# Side-chain swaps in a minibinder against a condensin subunit 1 domain-containing protein

A binder for this site has to cover a helical surface where aromatic and aliphatic side chains lie right beside lysine and arginine. The chemical problem is to bury the nonpolar groups while leaving the charges with water or a suitable partner. The target is a condensin complex subunit 1 C-terminal domain-containing protein from Euteleostomi, and the binder is a 67-residue miniprotein that meets it with two helices and the loop between them. All structures and binding outcomes here are computed from models of the complex, and none is measured.

Target sequence: SLLQEEFVKWKGSLFFRFAQVLVDPDPSIASFVEFCLVHLLLKRNPVMFSQHFVECIFHFNGYEKHEKYNKFPQSEREKSLFSLKGNKNKEKRMKIYKFLLEHFTDEQRFNITTKISQNVLACFVDGLLPLDIDANHLLSDTFDILSCKAIKLSSMRSKPEEDIQVDDDEMAMASAVMQVAQKKLISQV

Starting binder: GEEERRRREAEERHERASKAVRELLEAGEKEAREAGVENNPEYQDIMRTLYNGMAEPDRMFAAAMAQ

Modelled complex:
């Protein structure tokens, strides 16, 4: 119903607002919100972090052109006060992504890798999303996400090294897409 | 002296953090009323969980200051 859809939107908005505060310059505020996210909200909804993760990549780079992953755009006031766009804020964006990933199960880590490939990388490769400066930054984030320790399956250390290739293939795809995006952005200047 | 100053500063930081998070919750409540979802039982349980759970950081801080 419309009321249920409004409640789902309210829940998601709460998550994104709390996630933004994880990088508050006051570490006491950030720690307080971390407690709320992990010990209060995630306990209630164990898929909350994985459910919103791909949208975080678009949301925190201010990329609003993905029809599926623009459900919680920041207002113009919020953008002026809290924007994490741009290279200077990359460390903060990565802090948020890594925090969320540290609380994923191995099943969630495997599923999110495929979801990123399909909904971020393939969309840019296929030309379904415009390549602009925000796309460049979000693709750089995506490469770093796919290469970071927090996304790796813990069971991969007990398996033949061939299984690590799944991650290597996606990193190669992300690198290729990022290089194409950078070349297209430069040629348009 | 210096020890008392450090405790006072830590108390002020905790009070600012607690206030900031409570303001975040109050904004969420306002948004819920505007969206018409304030009577949703799951909404009410989420807010109860958050307000009750926020007492744990306050207790941990108070215990630290008592030492």
């Amino acid at each position: 119903s419309l009321l249920q859809e409004e409640f789902v939107k309210w829940k998601g908005s709460l998550f994104f607002r709390f996630a933004q505060v994880l990088v508050d310059p006051d570490p006491s505020i950030a720690s307080f919100v971390e407690f709320c996210l992990v010990h209060l909200l995630l306990k209630r909804n164990p898929v909350m972090f994985s459910q919103h993760f791909v949208e975080c990549i678009f949301h925190f780079n201010g990329y609003e052109k993905h029809e599926k992953y623009n459900k919680f755009p920041q207002s113009e006031r919020e953008k002026s006060l809290f924007s994490l766009k741009g290279n200077k804020n990359k460390e903060k964006r990565m802090k948020i992504y890594k925090f969320l990933l540290e609380h994923f199960t191995d099943e969630q880590r495997f599923n999110i890798t495929t979801k990123i490939s399909q909904n971020v990388l393939a969309c840019f490769v296929d030309g379904l999303l415009p390549l602009d400066i925000d796309a460049n930054h979000l693709l750089s984030d995506t490469f770093d996400i796919l290469s970071c320790k927090a996304i790796k399956l813990s069971s991969m250390r007990s398996k033949p090294e061939e299984d690590i290739q799944v991650d290597d293939d996606e990193m190669a795809m992300a690198s290729a897409v990022m290089q194409v995006a950078q070349k297209k952005l430069i040629s348009q200047v | 002296g210096e020890e008392e100053r450090r405790r006072r500063e830590a108390e002020e930081r905790h009070e600012r953090a607690s206030k900031a998070v409570r303001e975040l919750l109050e904004a969420g409540e306002k948004e819920a009323r505007e969206a018409g979802v304030e009577n949703n039982p799951e909404y009410q349980d989420i807010m109860r969980t958050l307000y009750n759970g926020m007492a744990e950081p306050d207790r941990m801080f108070a215990a630290a200051m008592a030492q």

Each round makes one or more swaps in the reference, meaning the best design so far, and compares the variant with it. Swaps always refer to binder positions.

## The two helices and the target's aromatic residues

Round 1 makes Y43W+P57A+D58G in helix 2. Binder Tyr43 rests on target Phe7 and Trp10, Pro57 lies against target Phe32 and Phe35, and Asp58 grazes Phe32. In the prediction, this variant is likely much looser than the reference. Trp43 and Ala57 keep the same partners and Gly58 has none, while binder Leu24 loses target Arg17 and binder Glu56 loses target Phe35. The larger indole may fit poorly, or glycine may loosen the helix, but the swaps cannot be separated.

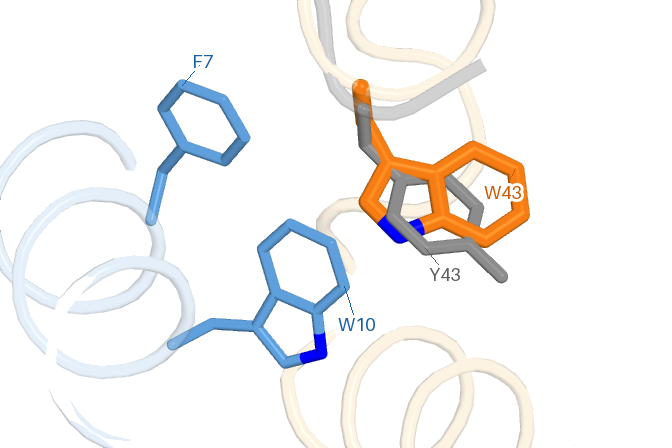
Y43W beside target Phe7 and Trp10, with the old side chain in gray, the new one in orange and target residues in blue. In every panel, a dashed line is a polar contact in that particular model; only those that persist from model to model count as bonds in the text.

Round 2 turns to helix 1 with V21M+L24V+E31A. Binder Val21 contacts target Phe32, Leu24 sits against target Arg17 and Phe18, and Glu31 forms a salt bridge with Arg17. The prediction is that these swaps weaken binding. Met21 extends to target Phe18 and Val33, but Val24 keeps only Phe18, Ala31 cannot form the salt bridge, and binder Glu56 and Pro57 lose their contacts. Leaving target Arg17 with neither a nonpolar neighbor nor a countercharge may outweigh what methionine adds.

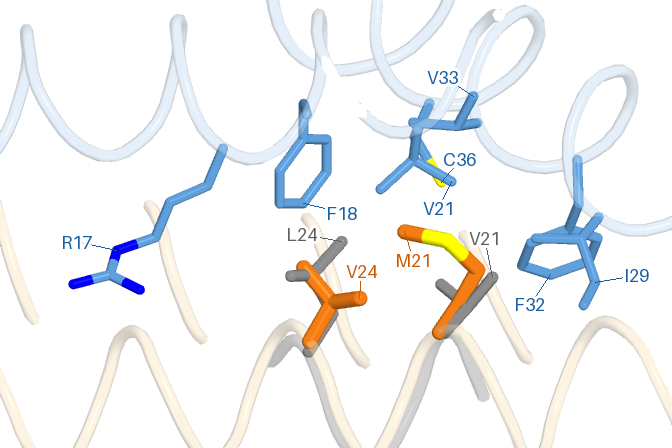
V21M and L24V among target Arg17, Phe18, Phe32 and Val33.

Round 3 combines S18M+D45Q+M54R. Binder Ser18 in helix 1 and Met54 in helix 2 both touch target Phe32, while Asp45 pairs with target Arg44. Adding these swaps should, by the model, make binding much weaker. The binder shifts, with Met18 now on target Ile29 and Arg54 hardly reaching Phe32, and Gln45 offers Arg44 a hydrogen bond in place of the salt bridge. Lost packing around Phe32 and lost charge pairing are both plausible causes.

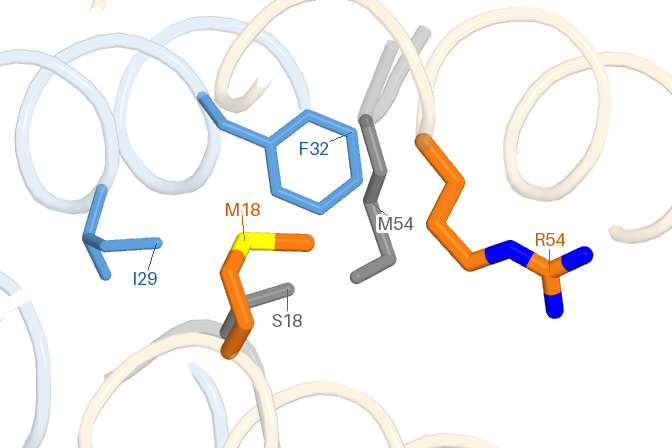
M54R and S18M near target Ile29 and Phe32, with the old binder superimposed on the new pose.

Round 4 places A17M+L25F+E31W along helix 1. Binder Ala17 fits against target Ser28 and Ile29, Leu25 against target Phe18, and Glu31 pairs with target Arg17. The modeled variant is likely far looser than the reference. No reliable placement emerges, so its contacts cannot be read. Every swap adds bulk and one removes a countercharge, making crowding or the lost salt bridge reasonable suspects.

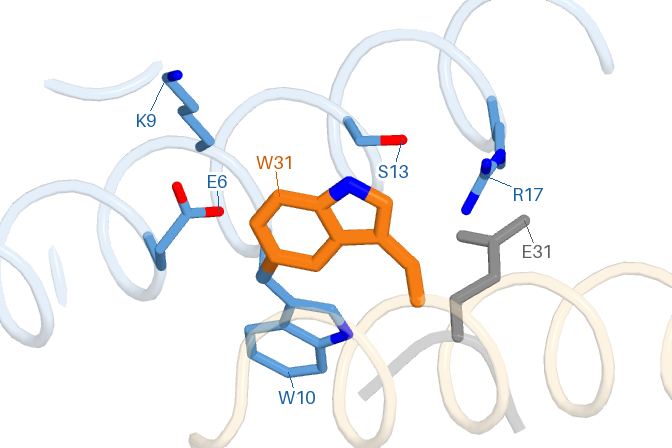
E31W near target Trp10, Ser13 and Arg17.

## Around target Trp10, Arg17 and Phe18

Round 5 introduces A27D+G28V+Y43F. In helix 1, binder Ala27 only brushes target Arg17 and Gly28 makes a backbone hydrogen bond to target Trp10. In helix 2, Tyr43 lies on target Phe7 and Trp10. The prediction is that this combination strengthens binding, and it becomes the reference.

Val28 keeps the hydrogen bond and adds packing against target Trp10 and Leu14. Phe43 retains the tyrosine's partners without its hydroxyl, and Asp27 remains at the fringe of Arg17. Binder Leu50 gains target Phe18, and binder Glu31 gains a hydrogen bond to target Ser13, although it also nears the like-charged target Glu78. Filling the space left by glycine is an attractive explanation, but no variant isolates it.

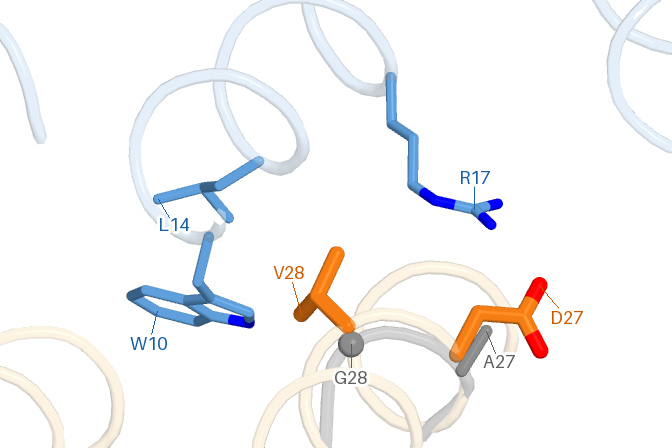
G28V and A27D beside target Trp10, Leu14 and Arg17.

Round 6 makes L25F alone, where the helix 1 leucine contacts target Phe18. Adding L25F should leave predicted binding about the same, and the reference stands. The ring keeps Phe18 and reaches target Cys36, while a salt bridge between binder Arg16 and target Asp26 disappears. There seems to be room for phenylalanine, which suggests that this swap alone does not explain round 4.

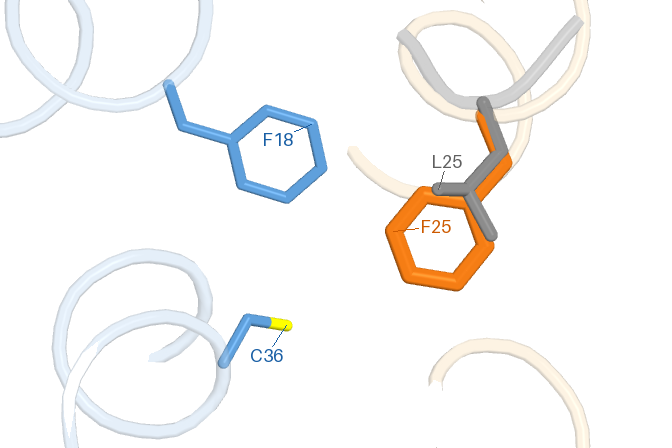
L25F beside target Phe18 and Cys36.

Round 7 makes L24D, replacing the helix 1 leucine that spans target Arg17 and Phe18. As modeled, this binder is likely much looser than the reference. It has no dependable pose. Although aspartate could in principle pair with arginine, this position appears to need nonpolar surface, and a carboxylate against Phe18 would be costly to strip of water.

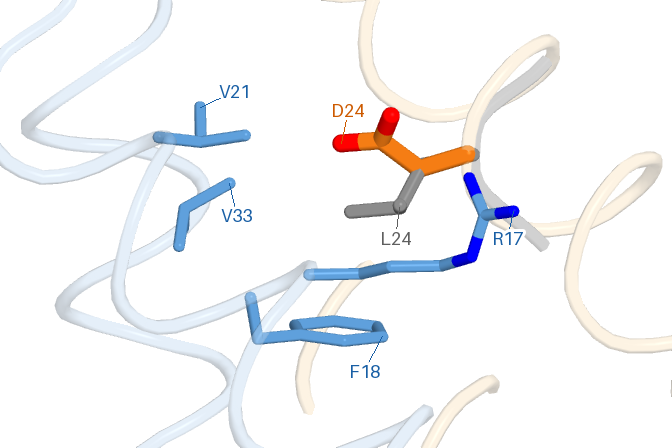
L24D near target Arg17 and Phe18, with the variant superimposed on the earlier design's pose.

Round 8 combines L24V+E42D+P57F. Binder Leu24 contacts target Arg17 and Phe18, and Pro57 contacts target Phe32 and Phe35. Glu42, in helix 2, lies on target Phe7 and forms salt bridges with target Lys11 and Arg44. The prediction is that these swaps greatly weaken binding. The model cannot place the variant with confidence. Valine and aspartate are each a carbon shorter than the residues they replace and may fall short of their partners, but this round cannot assign the loss to any one swap.

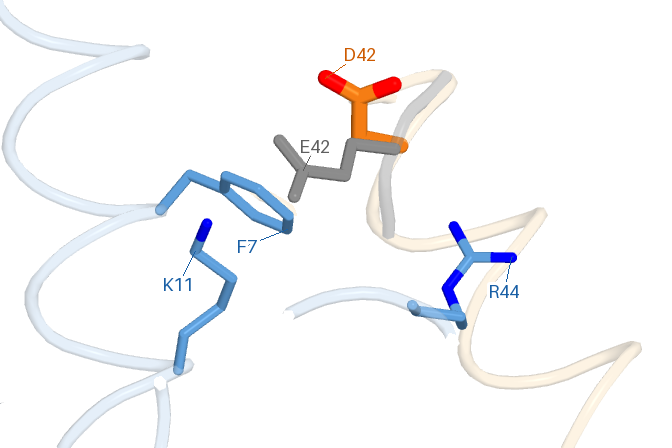
E42D near target Phe7, Lys11 and Arg44.

## Helix 2 along target Lys11, Leu40 and Arg44

Round 9 makes I46T. Binder Ile46 nestles among target Trp10, Lys11 and Arg44. Adding I46T should make predicted binding weaker. Thr46 keeps Trp10 and hydrogen bonds to Arg44, but no longer packs against Lys11. Despite small gains elsewhere, the binder also loses the Val28 hydrogen bond to target Trp10, the Glu42 salt bridge to target Arg44 and the Phe43 contact with target Phe7. Lysine and arginine have long hydrocarbon stems, and covering them with isoleucine probably helps seat the neighboring residues.

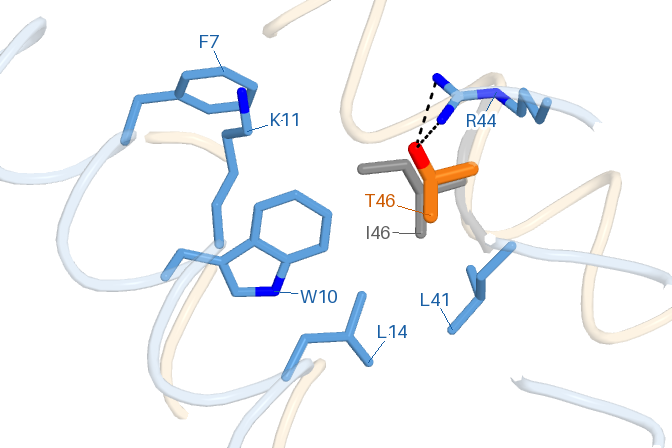
I46T among target Trp10, Lys11 and Arg44.

Round 10 brings together D27N+E31D+L50R. Binder Asp27 sits at the edge of target Arg17, Glu31 engages target Ser13 and Arg17, and Leu50 lies among target Phe18, Leu40 and Leu41. This variant is likely far looser than the reference, according to the model. No trustworthy complex results. Arginine at position 50 would push a charge into a nonpolar pocket, though the neutralized and shortened acids near Arg17 may also contribute.

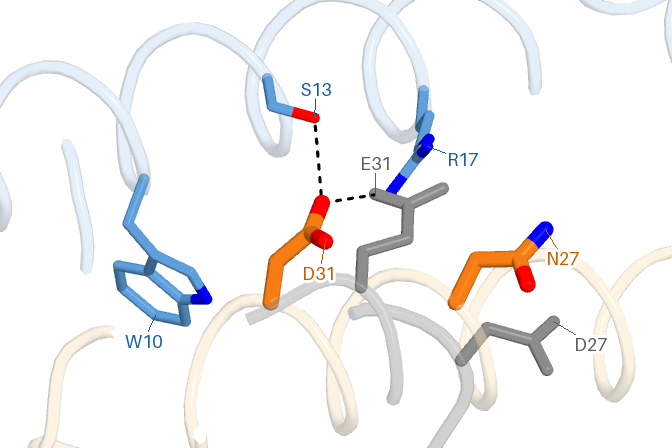
E31D and D27N near target Trp10, Ser13 and Arg17.

Round 11 makes L50Y alone, at the same leucine among target Phe18, Leu40 and Leu41. The prediction is that L50Y sharply weakens binding. Again the binder's position is unresolved. The pocket probably suits a compact aliphatic group, and both tyrosine and arginine are longer than leucine and end in polar groups.

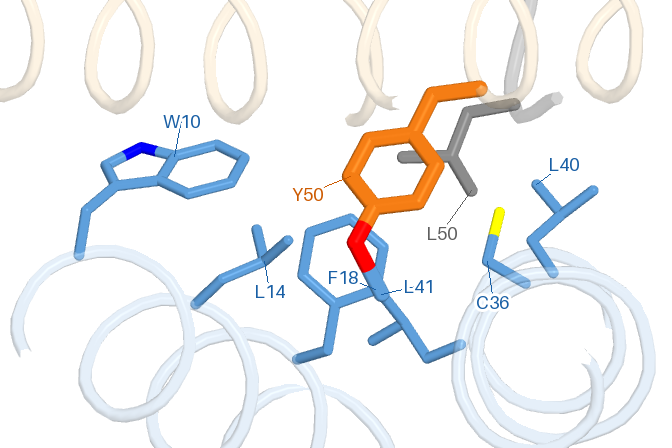
L50Y among target Phe18, Leu40 and Leu41.

Round 12 makes E42L, replacing the binder glutamate that touches target Phe7 and bridges target Lys11 and Arg44. Adding L at this position should make binding much weaker in the model. The variant finds no convincing pose. Leucine could cover Phe7 but cannot balance the positive charges. Read with round 8, this suggests a need for a negative charge, and possibly for glutamate's full reach.

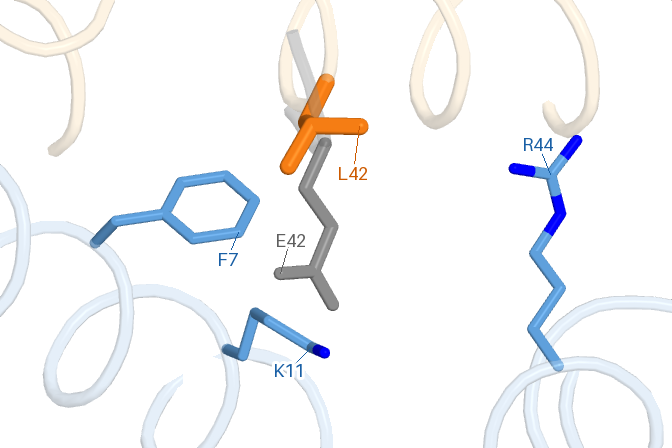
E42L near target Phe7, Lys11 and Arg44.

## The flanks of the site and target Phe18

Round 13 makes H14F+R16I+L24F in helix 1. Binder His14 touches target Phe32, Arg16 pairs with target Asp26, and Leu24 contacts target Arg17 and Phe18. The computed variant is likely much looser than the reference. Without a credible pose, the cause stays open. The new rings may crowd the interface, whereas the Arg16 salt bridge is a weaker suspect because it vanishes in round 6 with little net effect.

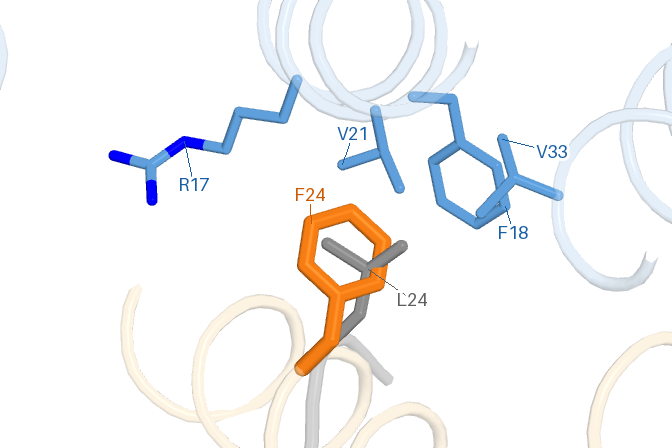
L24F near target Arg17, Phe18, Val21 and Val33.

Round 14 makes G53F in helix 2, where the glycine makes only glancing contact with target Phe35 and Leu40. The prediction is that G53F greatly weakens binding. Phe53 does pack against target Phe32 and Phe35, but the binder moves. Its Ala17 loses target Ser28 and Phe32, and its His14 takes up hydrogen bonds to target Asp26 and Ser28. Glycine probably permits a close approach that the ring obstructs.

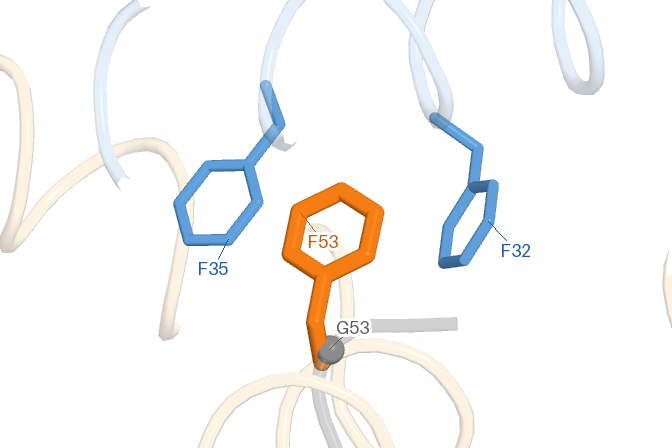
G53F beside target Phe32 and Phe35, with the old binder superimposed on the new pose.

Round 15 makes A35K in helix 1, where the alanine scarcely reaches target Leu3 and Glu6. Adding A35K should make predicted binding essentially no different, so the reference is kept. Lys35 forms a salt bridge with Glu6 and rests on target Trp10, which binder Glu31 now also touches. An ion pair at the rim may gain little, since water already solvates both charges well.

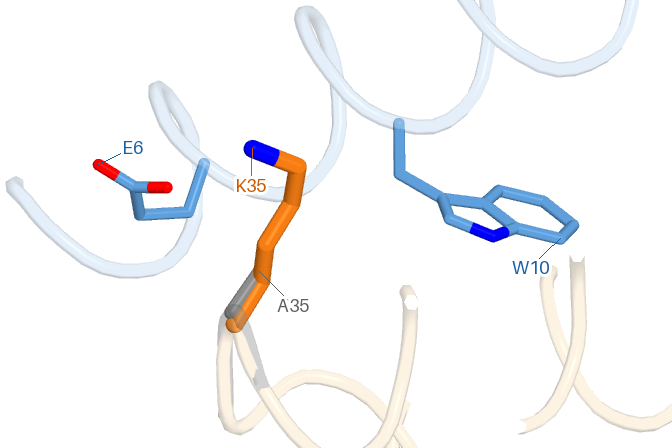
A35K beside target Glu6 and Trp10.

Round 16 makes L24A, trimming the helix 1 leucine that lies on target Arg17 and Phe18. The binder is likely far looser than the reference in this prediction. Ala24 has no lasting target contact, binder Leu50 loses target Phe18, and binder Glu42 loses its salt bridge to target Arg44. Since every variant that replaces Leu24 fares worse, leucine's particular size and shape appear to support the wider interface.

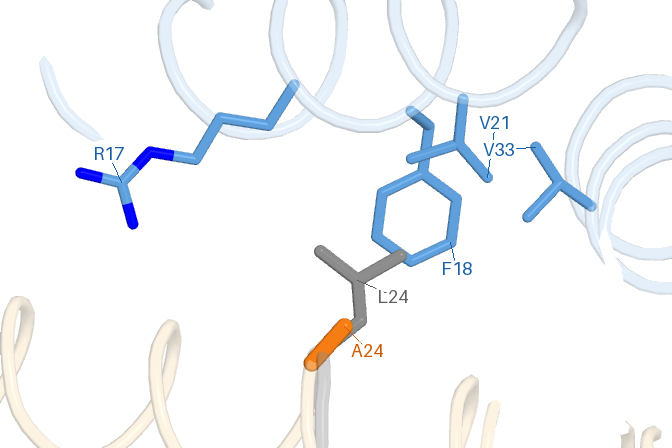
L24A near target Arg17, Phe18, Val21 and Val33.

Round 17 makes P57F alone, where the helix 2 proline contacts target Phe32 and Phe35. The prediction is that P57F strengthens binding, and the variant becomes the reference. Phe57 keeps both partners, binder Met54 gains target Phe18, and binder Glu56 lets go of Phe35. Phenylalanine probably offers these rings more surface, and it restores a backbone NH that may steady the helix. The loss in round 8 therefore more likely stems from L24V, E42D or the combination.

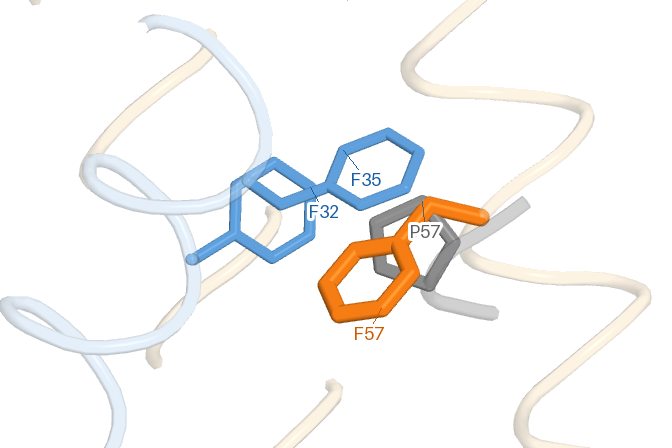
P57F beside target Phe32 and Phe35.

## The interface as a whole

The best design carries A27D+G28V+Y43F+P57F, from rounds 5 and 17. It is predicted to bind much more tightly than the starting binder, and its interface is modeled with confidence. In this complex, binder Asp27 also forms a salt bridge with target Arg17.

Final binder: GEEERRRREAEERHERASKAVRELLEDVEKEAREAGVENNPEFQDIMRTLYNGMAEFDRMFAAAMAQ

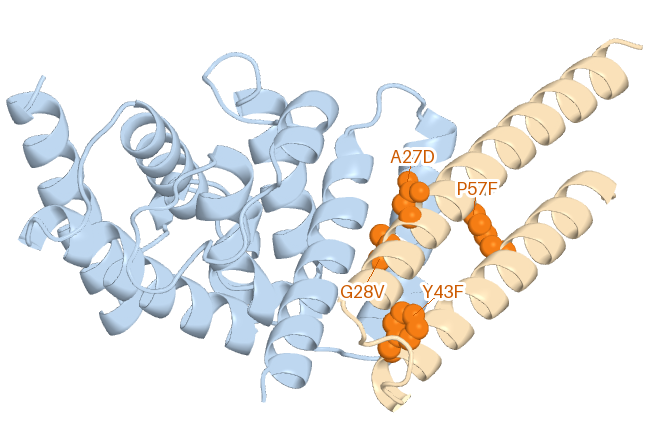
The whole final complex, with the target in pale blue, the binder in pale orange and side chains that differ from the start as orange spheres.

The predictions favor a closely fitted nonpolar core. Binder Leu24 covers target Arg17 and Phe18, Ile46 lies among target Trp10, Lys11 and Arg44, and Leu50 meets target Leu40 and Leu41. Phenylalanine at binder position 57 suits target Phe32 and Phe35, with binder Met54 alongside. Binder Val28 and Phe43 are favored around target Trp10, although they are supported only as a set with Asp27.

Around this core, the predictions favor acids facing the target's positive charges, most clearly binder Glu42 against target Lys11 and Arg44. Binder Asp27 and Glu31 near target Arg17, and Asp45 near Arg44, fit the same pattern but are never changed alone. Phenylalanine at position 25 and lysine at 35 are tolerated without predicted gain. The models argue against shrinking or charging Leu24, making Ile46 polar, putting long polar-tipped side chains at position 50, removing the charge at 42 and adding a ring at Gly53.